A nanobody against a bacterial PTS EIIA type-4 domain-containing protein

The target, a bacterial PTS EIIA type-4 domain-containing protein: MVGVIVVTHCRLGEELIAAAKLVVGEELKQFQSVSIDPREGSEEIRNKIIAAIRRVEGRGGILILTDMYGGTPSNISLSFLEEKRIEVITGVNLPMLLKLATYQDNMDLESLAAFITDYGQRNINLASEVLKKRVEKK

The starting nanobody, numbered sequentially along its chain: QVQLVESGGGLVQAGGSLRLSCAASGSTSRIIVMGWYRQAPGKQRDFLAVITYSGITIYADSVKGRFTISRDNAKNTAYLQMNSLKVEDTAVYYCAAVPDGPRHPQYWGQGTQVTVSS

Backbone model:
């Protein structure tokens, strides 16, 4: 099973996991969040991520989801790419977590990372463009 | 049950090229990820490349720039274009596929041998 760690500024990751549990209607196995306080140094944040990695077991690898590209959560998470079987996806959204709850045990790490990236992007829509396409199909 | 059939393997000289194909059949849902892996004798199976239905790709660093994965969604077929082949690329190459659905396993082909001679 691929372990999932959501690393975000503030409690964003905790709240995304809570929302996903509400929608799925059950506990999410092998999910952890890491909340980053602006007063924490890089080493403190790194140690929290290491502790989260240990808690998720991650026998199929670890997928780290971060809130934004180029922020502290992303930069520190990217430093782990070389140490273990770890992939990092930035720009976490709720659709990604919902899909992970279903597919976490069905794929290897690289397939899961590619699929969740694709799925997360495909679930961002400009509603006016979706509506325009439905009208034009008629 | 999804069946995967690889083709295009063979013997090639170093510096040469091969194109592998993997045709998937028997799936009642679309195939959301297809991938290529290889296993050299006495080694574990190595990840090479994956491609999603919409075309997002990931490559192993060892083959980035030399190998290109692609797919034809209408035919449920994935391709691996292998250029600038090296002796160390000698292995059995496996295709993998994941159908859409919560309980589908990752399916594997039987493999095709690629041998690169100096």
């Amino acid at each position: 099973m691929v372990g999932v760690i959501v690393v975000t500024h503030c409690r964003l990751g905790e709240e995304l996991i809570a929302a996903a549990k509400l929608v799925v209607g059950e506990e999410l196995k092998q999910f952890q969040s890491v909340s980053i306080d602006p007063r924490e140094g890089s080493e403190e944040i790194r140690n929290k991520i290491i502790a989260a990695i240990r808690r998720v077991e991650g026998r199929g690898g670890i997928l780290i989801l971060t809130d934004m590209y180029g922020g502290t959560p992303s930069n520190i998470s990217l430093s782990f790419l070389e140490e273990k079987r770890i992939e990092v996806i930035t720009g976490v959204n709720l659709p990604m977590l919902l899909k992970l709850a279903t597919y976490q045990d069905n794929m290897d790490l690289e397939s899961l990372a590619a699929f969740i990236t694709d799925y997360g992007q495909r679930n961002i829509n400009l509603a006016s463009e979706v509506l325009k396409k439905r009208v034009e199909k008629k | 049950q999804v069946q995967l059939v690889e083709s295009g393997g063979g013997l090639v000289q170093a510096g040469g090229s091969l194109r592998l194909s993997c045709a998937a059949s028997g799936s009642t849902s679309r195939i959301i990820v297809m991938g290529w892996y290889r296993q050299a004798p006495g080694k574990q199976r190595d990840f090479l490349a994956v491609i999603t239905y919409s075309g997002i790709t990931i490559y192993a660093d060892s083959v980035k720039g030399r190998f290109t994965i692609s797919r034809d969604n209408a035919k449920n077929t994935a391709y691996l274009q292998m250029n600038s082949l090296k002796v160390e690329d000698t292995a059995v190459y496996y295709c993998a596929a994941v159908p859409d659905g919560p309980r589908h396993p990752q399916y594997w082909g039987q493999g095709t041998q690629v041998t690169v001679s100096s």

None of these binders was made or tested; all structures and binding effects are predictions.

The first step, P102T+H104F, is strongly disfavored by the calculation. In the starting design, which serves as the reference, both CDR3 residues hydrogen-bond through their backbone to the target's N106. The variant cannot be placed reliably. Such bonds depend on loop shape, which losing a rigid proline may disturb.

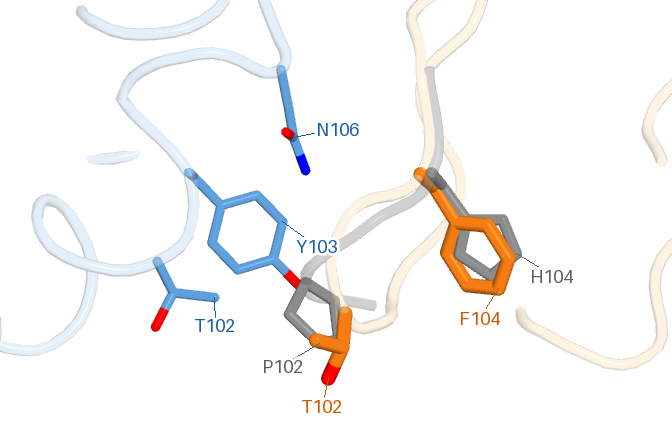
P102T+H104F on the reference pose near target T102, Y103 and N106, with old side chains gray, new ones orange and target residues blue. Dashes in these pictures mark polar contacts in a single prediction; the description keeps to bonds found in a majority of the models.

Y53W+V98M is predicted to diminish binding sharply. Binder Y53 in CDR2 only grazes the target's D118, while V98 in CDR3 rests against target M107. Both replacements are larger, and no dependable pose emerges, so crowding is possible but cannot be located.

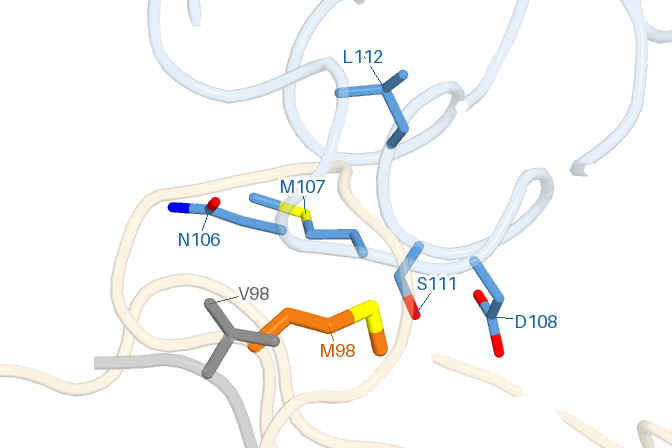
V98M on the reference pose, beside target M107, D108 and S111.

The calculation heavily disfavors I32V+T52K. The binder's I32 in CDR1 lies against the aromatic target residues Y103 and F115, and its T52 in CDR2 touches A114 and hydrogen-bonds to D118. The new binding mode is uncertain. Lysine complements aspartate in charge, but may be too long for a site suited to a short hydroxyl side chain.

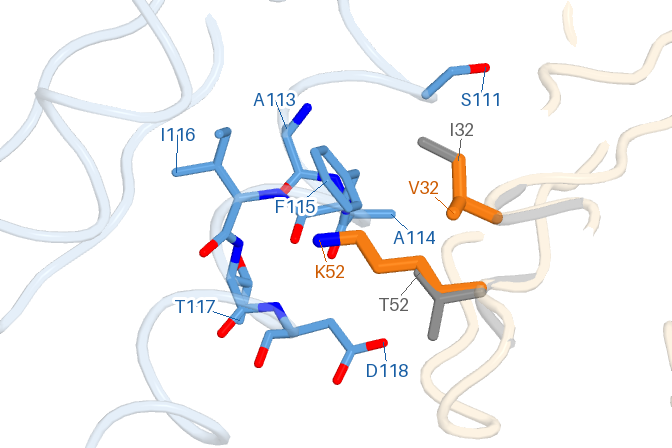
T52K+I32V on the reference pose, with target A114, F115 and D118.

With V33M+Q106G, predicted binding is greatly diminished. Binder V33 sits against target S111 and F115, and Q106 hydrogen-bonds to the backbone of target D108. Methionine needs more room and glycine has no amide side chain to make that bond, but without a trustworthy pose neither can be singled out.

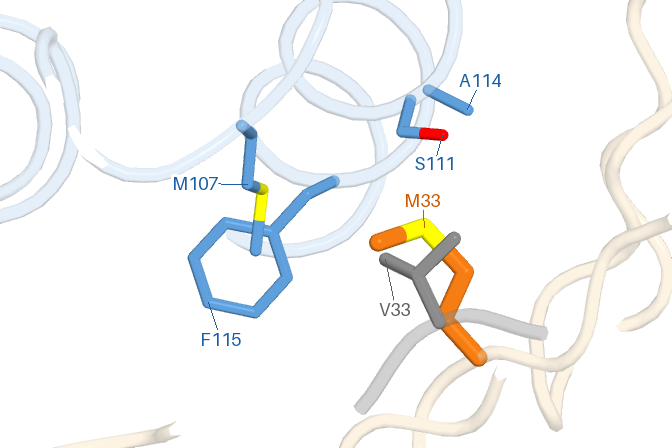
V33M beside target M107, S111, A114 and F115.

Y53N+P105E is also strongly disfavored. The binder's asparagine brushes target D118 as the tyrosine did, and its glutamate gives up proline's faint contact with target N106. Along CDR3, the backbone bonds from G101 to target Y103 and from H104 to target N106 give way to other hydrogen bonds. This suggests that residues with little direct contact can still shape the loop.

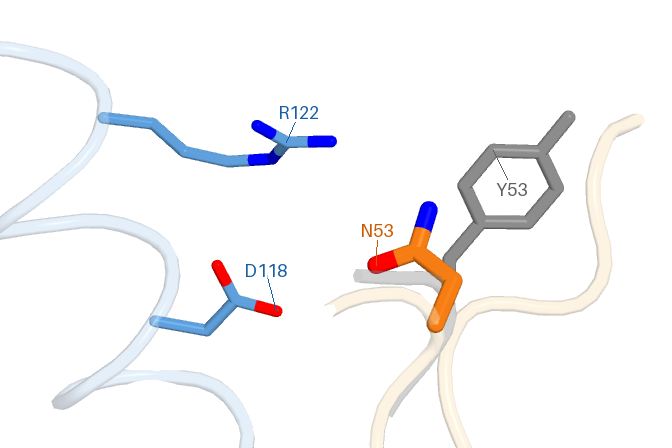
Y53N beside target D118 and R122.

S54Y+Q106M is predicted to boost binding and becomes the reference. Binder position 54 in CDR2 trades a hydrogen bond to target D118 for packing against D118 and R122. Position 106 trades its bond to the target backbone for packing on M107 and D108, and binder V50 gains contact with target E110. Broader surface contact plausibly outweighs the two lost bonds, although the share of each mutation is unknown.

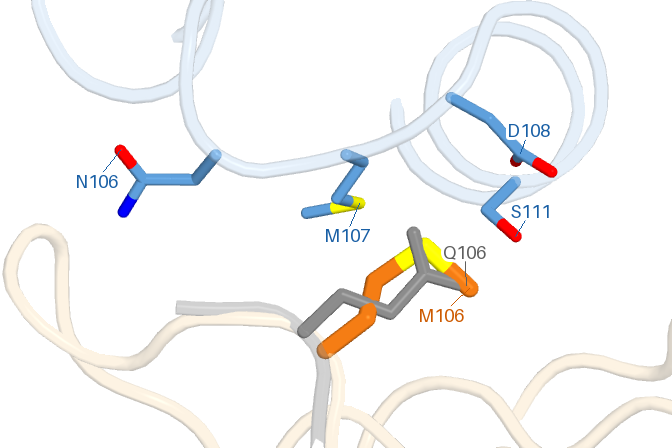
Q106M beside target N106, M107, D108 and S111.

The next step, T52N+Y54T+I58H+H104V, is disfavored by a wide margin. It removes the binder's hydroxyl at 52 and its new ring at 54, both next to target D118, and alters a CDR3 residue bonded to target N106. It also puts a polar ring where I58 covers target E110, A113 and A114. The complex is too uncertain to separate these effects.

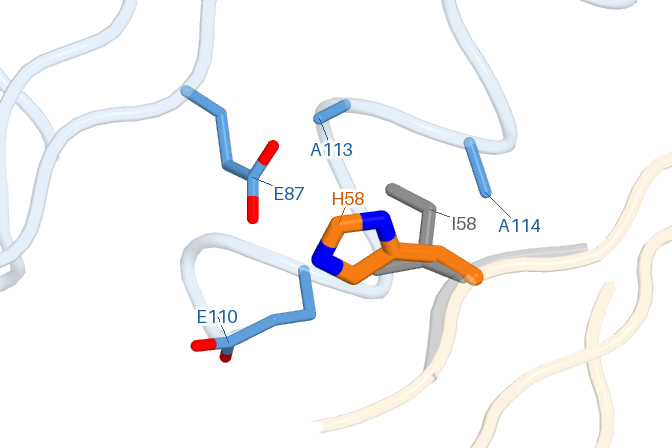
I58H on the reference pose, near target E87, E110, A113 and A114.

I32V+T52E is predicted to diminish binding severely, and again yields no credible pose. Valine offers less surface to target Y103 and F115, while glutamate would bring a negative charge toward target D118. Since lysine fares badly too, charge alone is an unlikely explanation; side-chain length or the shared I32V could matter.

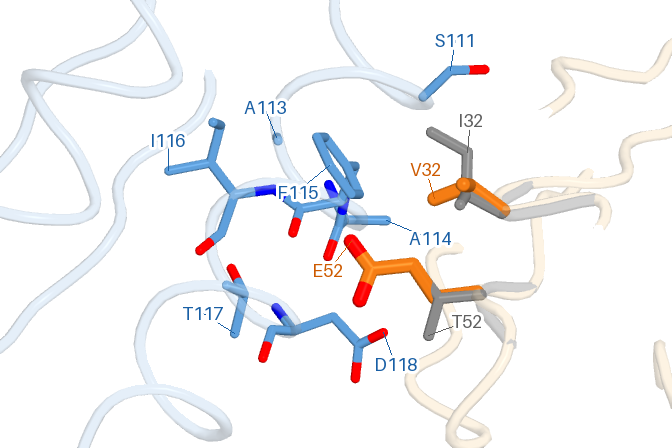
T52E+I32V on the reference pose, with target A114, F115 and D118.

For Y54Q+P105Y, the calculation is strongly unfavorable. Binder Q54 hydrogen-bonds to target D118 but gives up the tyrosine's packing on D118 and R122, and Y105 finds no lasting partner. Binder T52 loses its own bond to D118. A new salt bridge from binder D100 to target R122 apparently does not compensate.

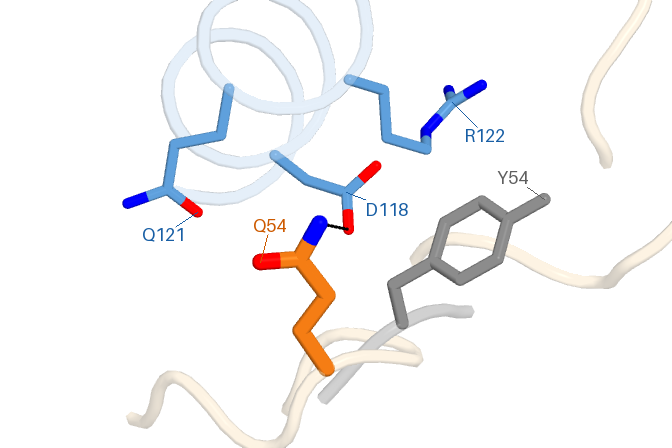
Y54Q beside target D118, Q121 and R122.

V33T+T52S+G101S+H104P is favored by the calculation, and all four mutations join the reference. Binder T33 touches target F115 as well as S111, S52 keeps the hydrogen bond to target D118, and S101 keeps the backbone bond to target Y103. P104 exchanges a backbone bond to target N106 for packing on Y103 and M107, a nonpolar patch that suits its ring. Elsewhere, binder I32 reaches target M107 as M106 leaves it, and the backbones of binder Y53 and R103 bond to target D118 and T102, respectively. The gain belongs to the set as a whole.

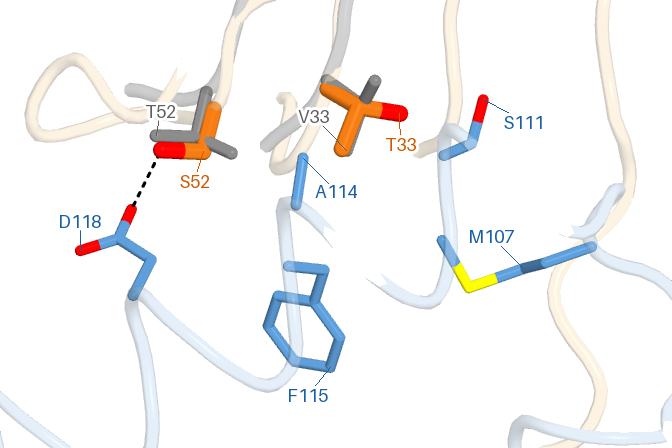
T52S+V33T with target S111, A114, F115 and D118.

Y53R+Y54F+P102I+P104F is predicted to diminish binding greatly. It changes both binder tyrosines whose backbones bond to target D118, along with two CDR3 prolines, of which P104 lies on target Y103 and M107. No reliable arrangement is found, perhaps because the loop loses too much rigidity.

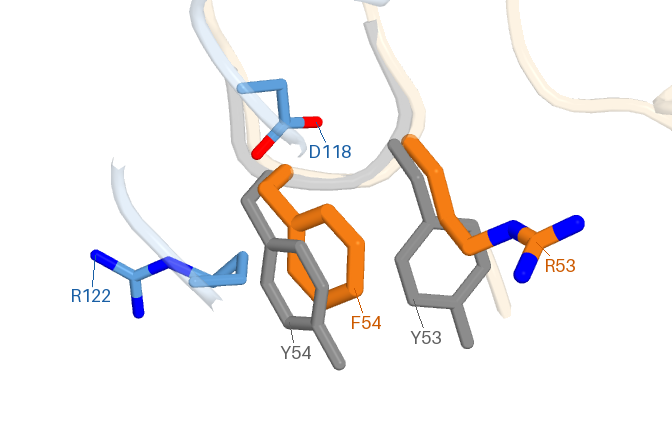
Y54F+Y53R on the reference pose, beside target D118 and R122.

The pair I32R+Y53F is heavily disfavored, and its position on the target is unresolved. Phenylalanine could in principle keep the backbone bond from binder 53 to target D118. Arginine is the likelier problem, since it brings a charge where isoleucine fits against the target's Y103, M107 and F115.

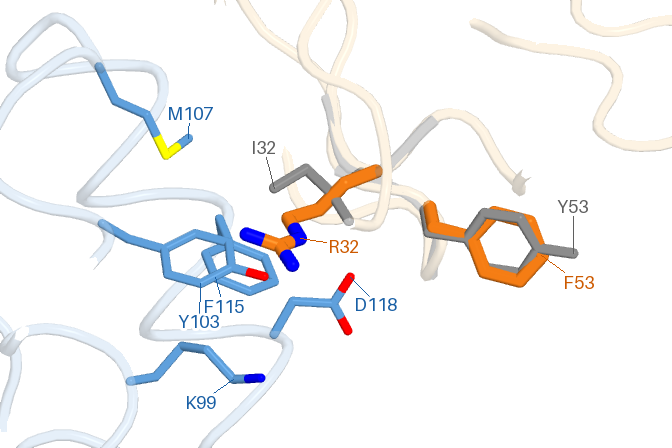
I32R+Y53F on the reference pose, with target Y103, M107, F115 and D118.

S52T+P104G brings a large predicted drop in binding. Binder T52 makes the same contacts as serine with target A114 and D118, although Y53 loses its backbone bond to D118. G104 leaves target Y103 and M107 and only skims N106, while binder R103 switches its salt bridge from target D105 to E26. A looser, less well packed CDR3 is a plausible cause.

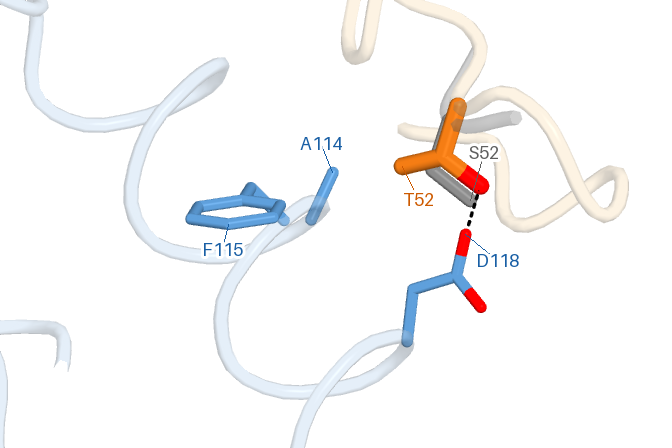
S52T beside target A114, F115 and D118.

The calculation strongly disfavors Y53G+Y54L+D100G+P104V. Binder G53 and L54 retain the backbone bonds to target D118, leucine still lies against D118 and R122, and G100 bonds to target Y103 through its backbone. However, V104 makes no stable contact, and binder I32 loses target Y103 and M107. The weakness appears to lie at that nonpolar patch.

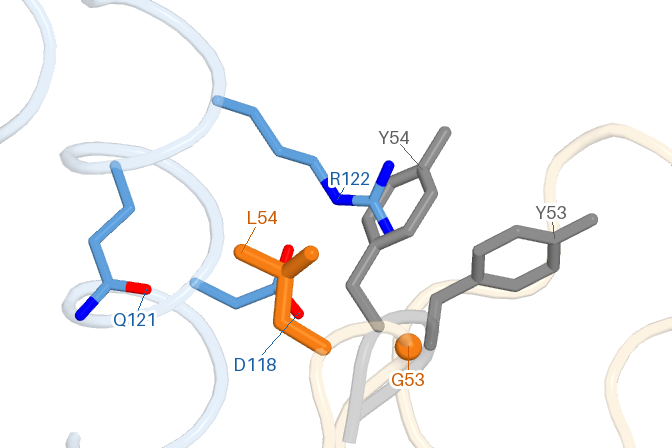
Y54L+Y53G beside target D118, Q121 and R122.

I32L+T33V+S52T+Y54S is predicted to diminish binding substantially. Binder L32 no longer reaches target M107, and V33 loses F115. T52 keeps its contacts, while S54 hydrogen-bonds to target D118 without covering R122. Bonds from binder Y53, D100 and R103 also disappear, so several conservative-looking changes may add up to a poorer fit.

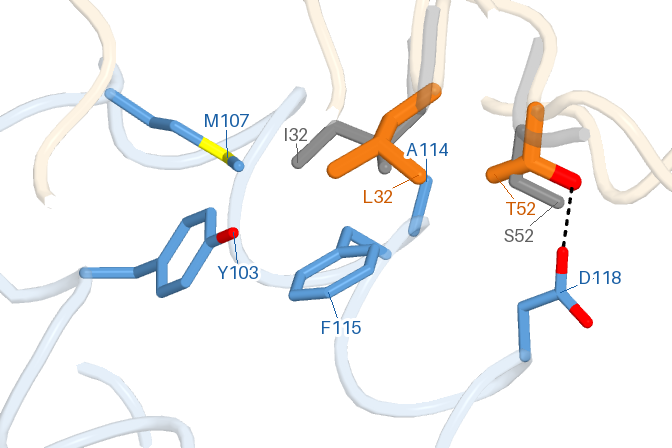
S52T+I32L with target Y103, M107, A114, F115 and D118.

V50L+P102Q is strongly disfavored and produces no convincing complex. Binder V50 in CDR2 sits against target E110 and S111, where leucine may be too large. Binder P102 hardly meets target T102 and Y103, so any cost there would more likely come through loop shape.

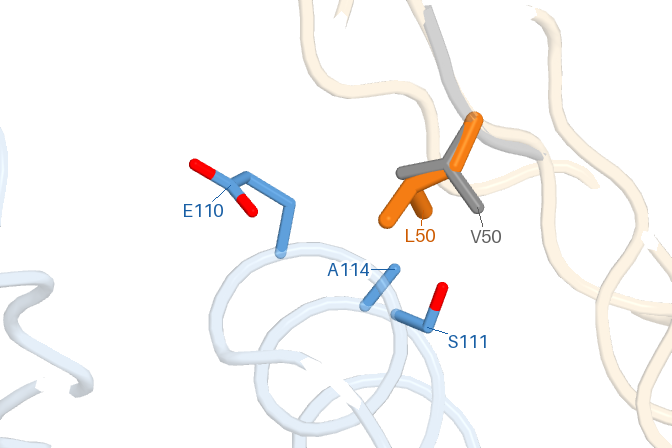
V50L on the reference pose, beside target E110, S111 and A114.

With I32V+I58T, predicted binding falls steeply, and the pose is again undetermined. Both mutations shorten a binder isoleucine, one facing target Y103, M107 and F115, the other E110, A113 and A114. Reduced nonpolar contact is a reasonable inference, though neither mutation is examined alone.

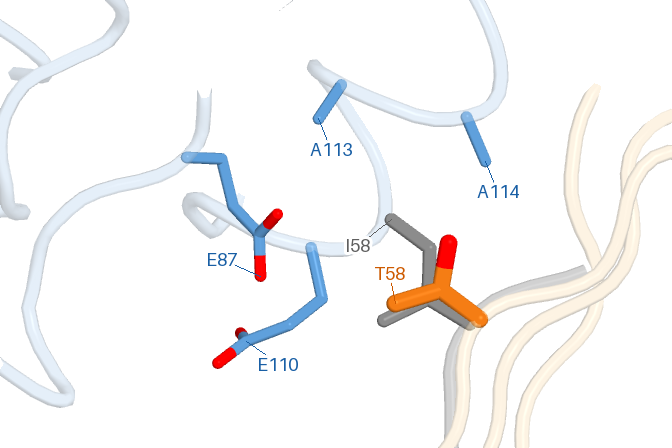
I58T on the reference pose, near target E87, E110, A113 and A114.

The best design carries V33T+T52S+S54Y+G101S+H104P+Q106M. The calculation favors it strongly over the start and models its interface with confidence.

Its sequence: QVQLVESGGGLVQAGGSLRLSCAASGSTSRIITMGWYRQAPGKQRDFLAVISYYGITIYADSVKGRFTISRDNAKNTAYLQMNSLKVEDTAVYYCAAVPDSPRPPMYWGQGTQVTVSS

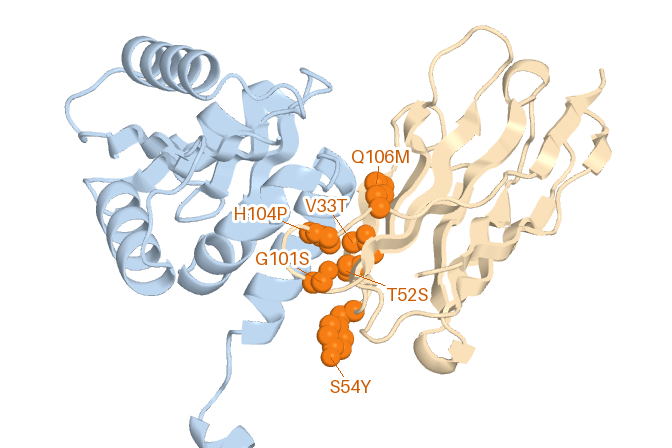
The final complex, with the target pale blue, the binder pale orange and side chains that differ from the start as orange spheres.

The predictions favor a binder that covers the target's Y103, M107 and F115 with compact, mostly nonpolar side chains: isoleucine at 32, threonine at 33, valine at 98 and proline at 104. Along the target helix from E110 to R122, they favor aliphatic packing from binder V50, I56 and I58, a small hydroxyl side chain at 52 to bond with D118, and tyrosine at 54 to lie across D118 and R122.

Polar contacts complete the modelled interface. Binder D100 and the backbone of S101 bond to target Y103, and binder R103 engages target T102, D105 and N106. In the framework, Y37 bonds to target D108 and F47 rests on E110.

The predictions argue against replacing I32 or Y54, putting long or charged residues at 52, enlarging the side chains at 33, 50 or 98, and removing the CDR3 prolines. Because every step combines mutations, these are tendencies of groups of changes, and the effect of any single one remains uncertain.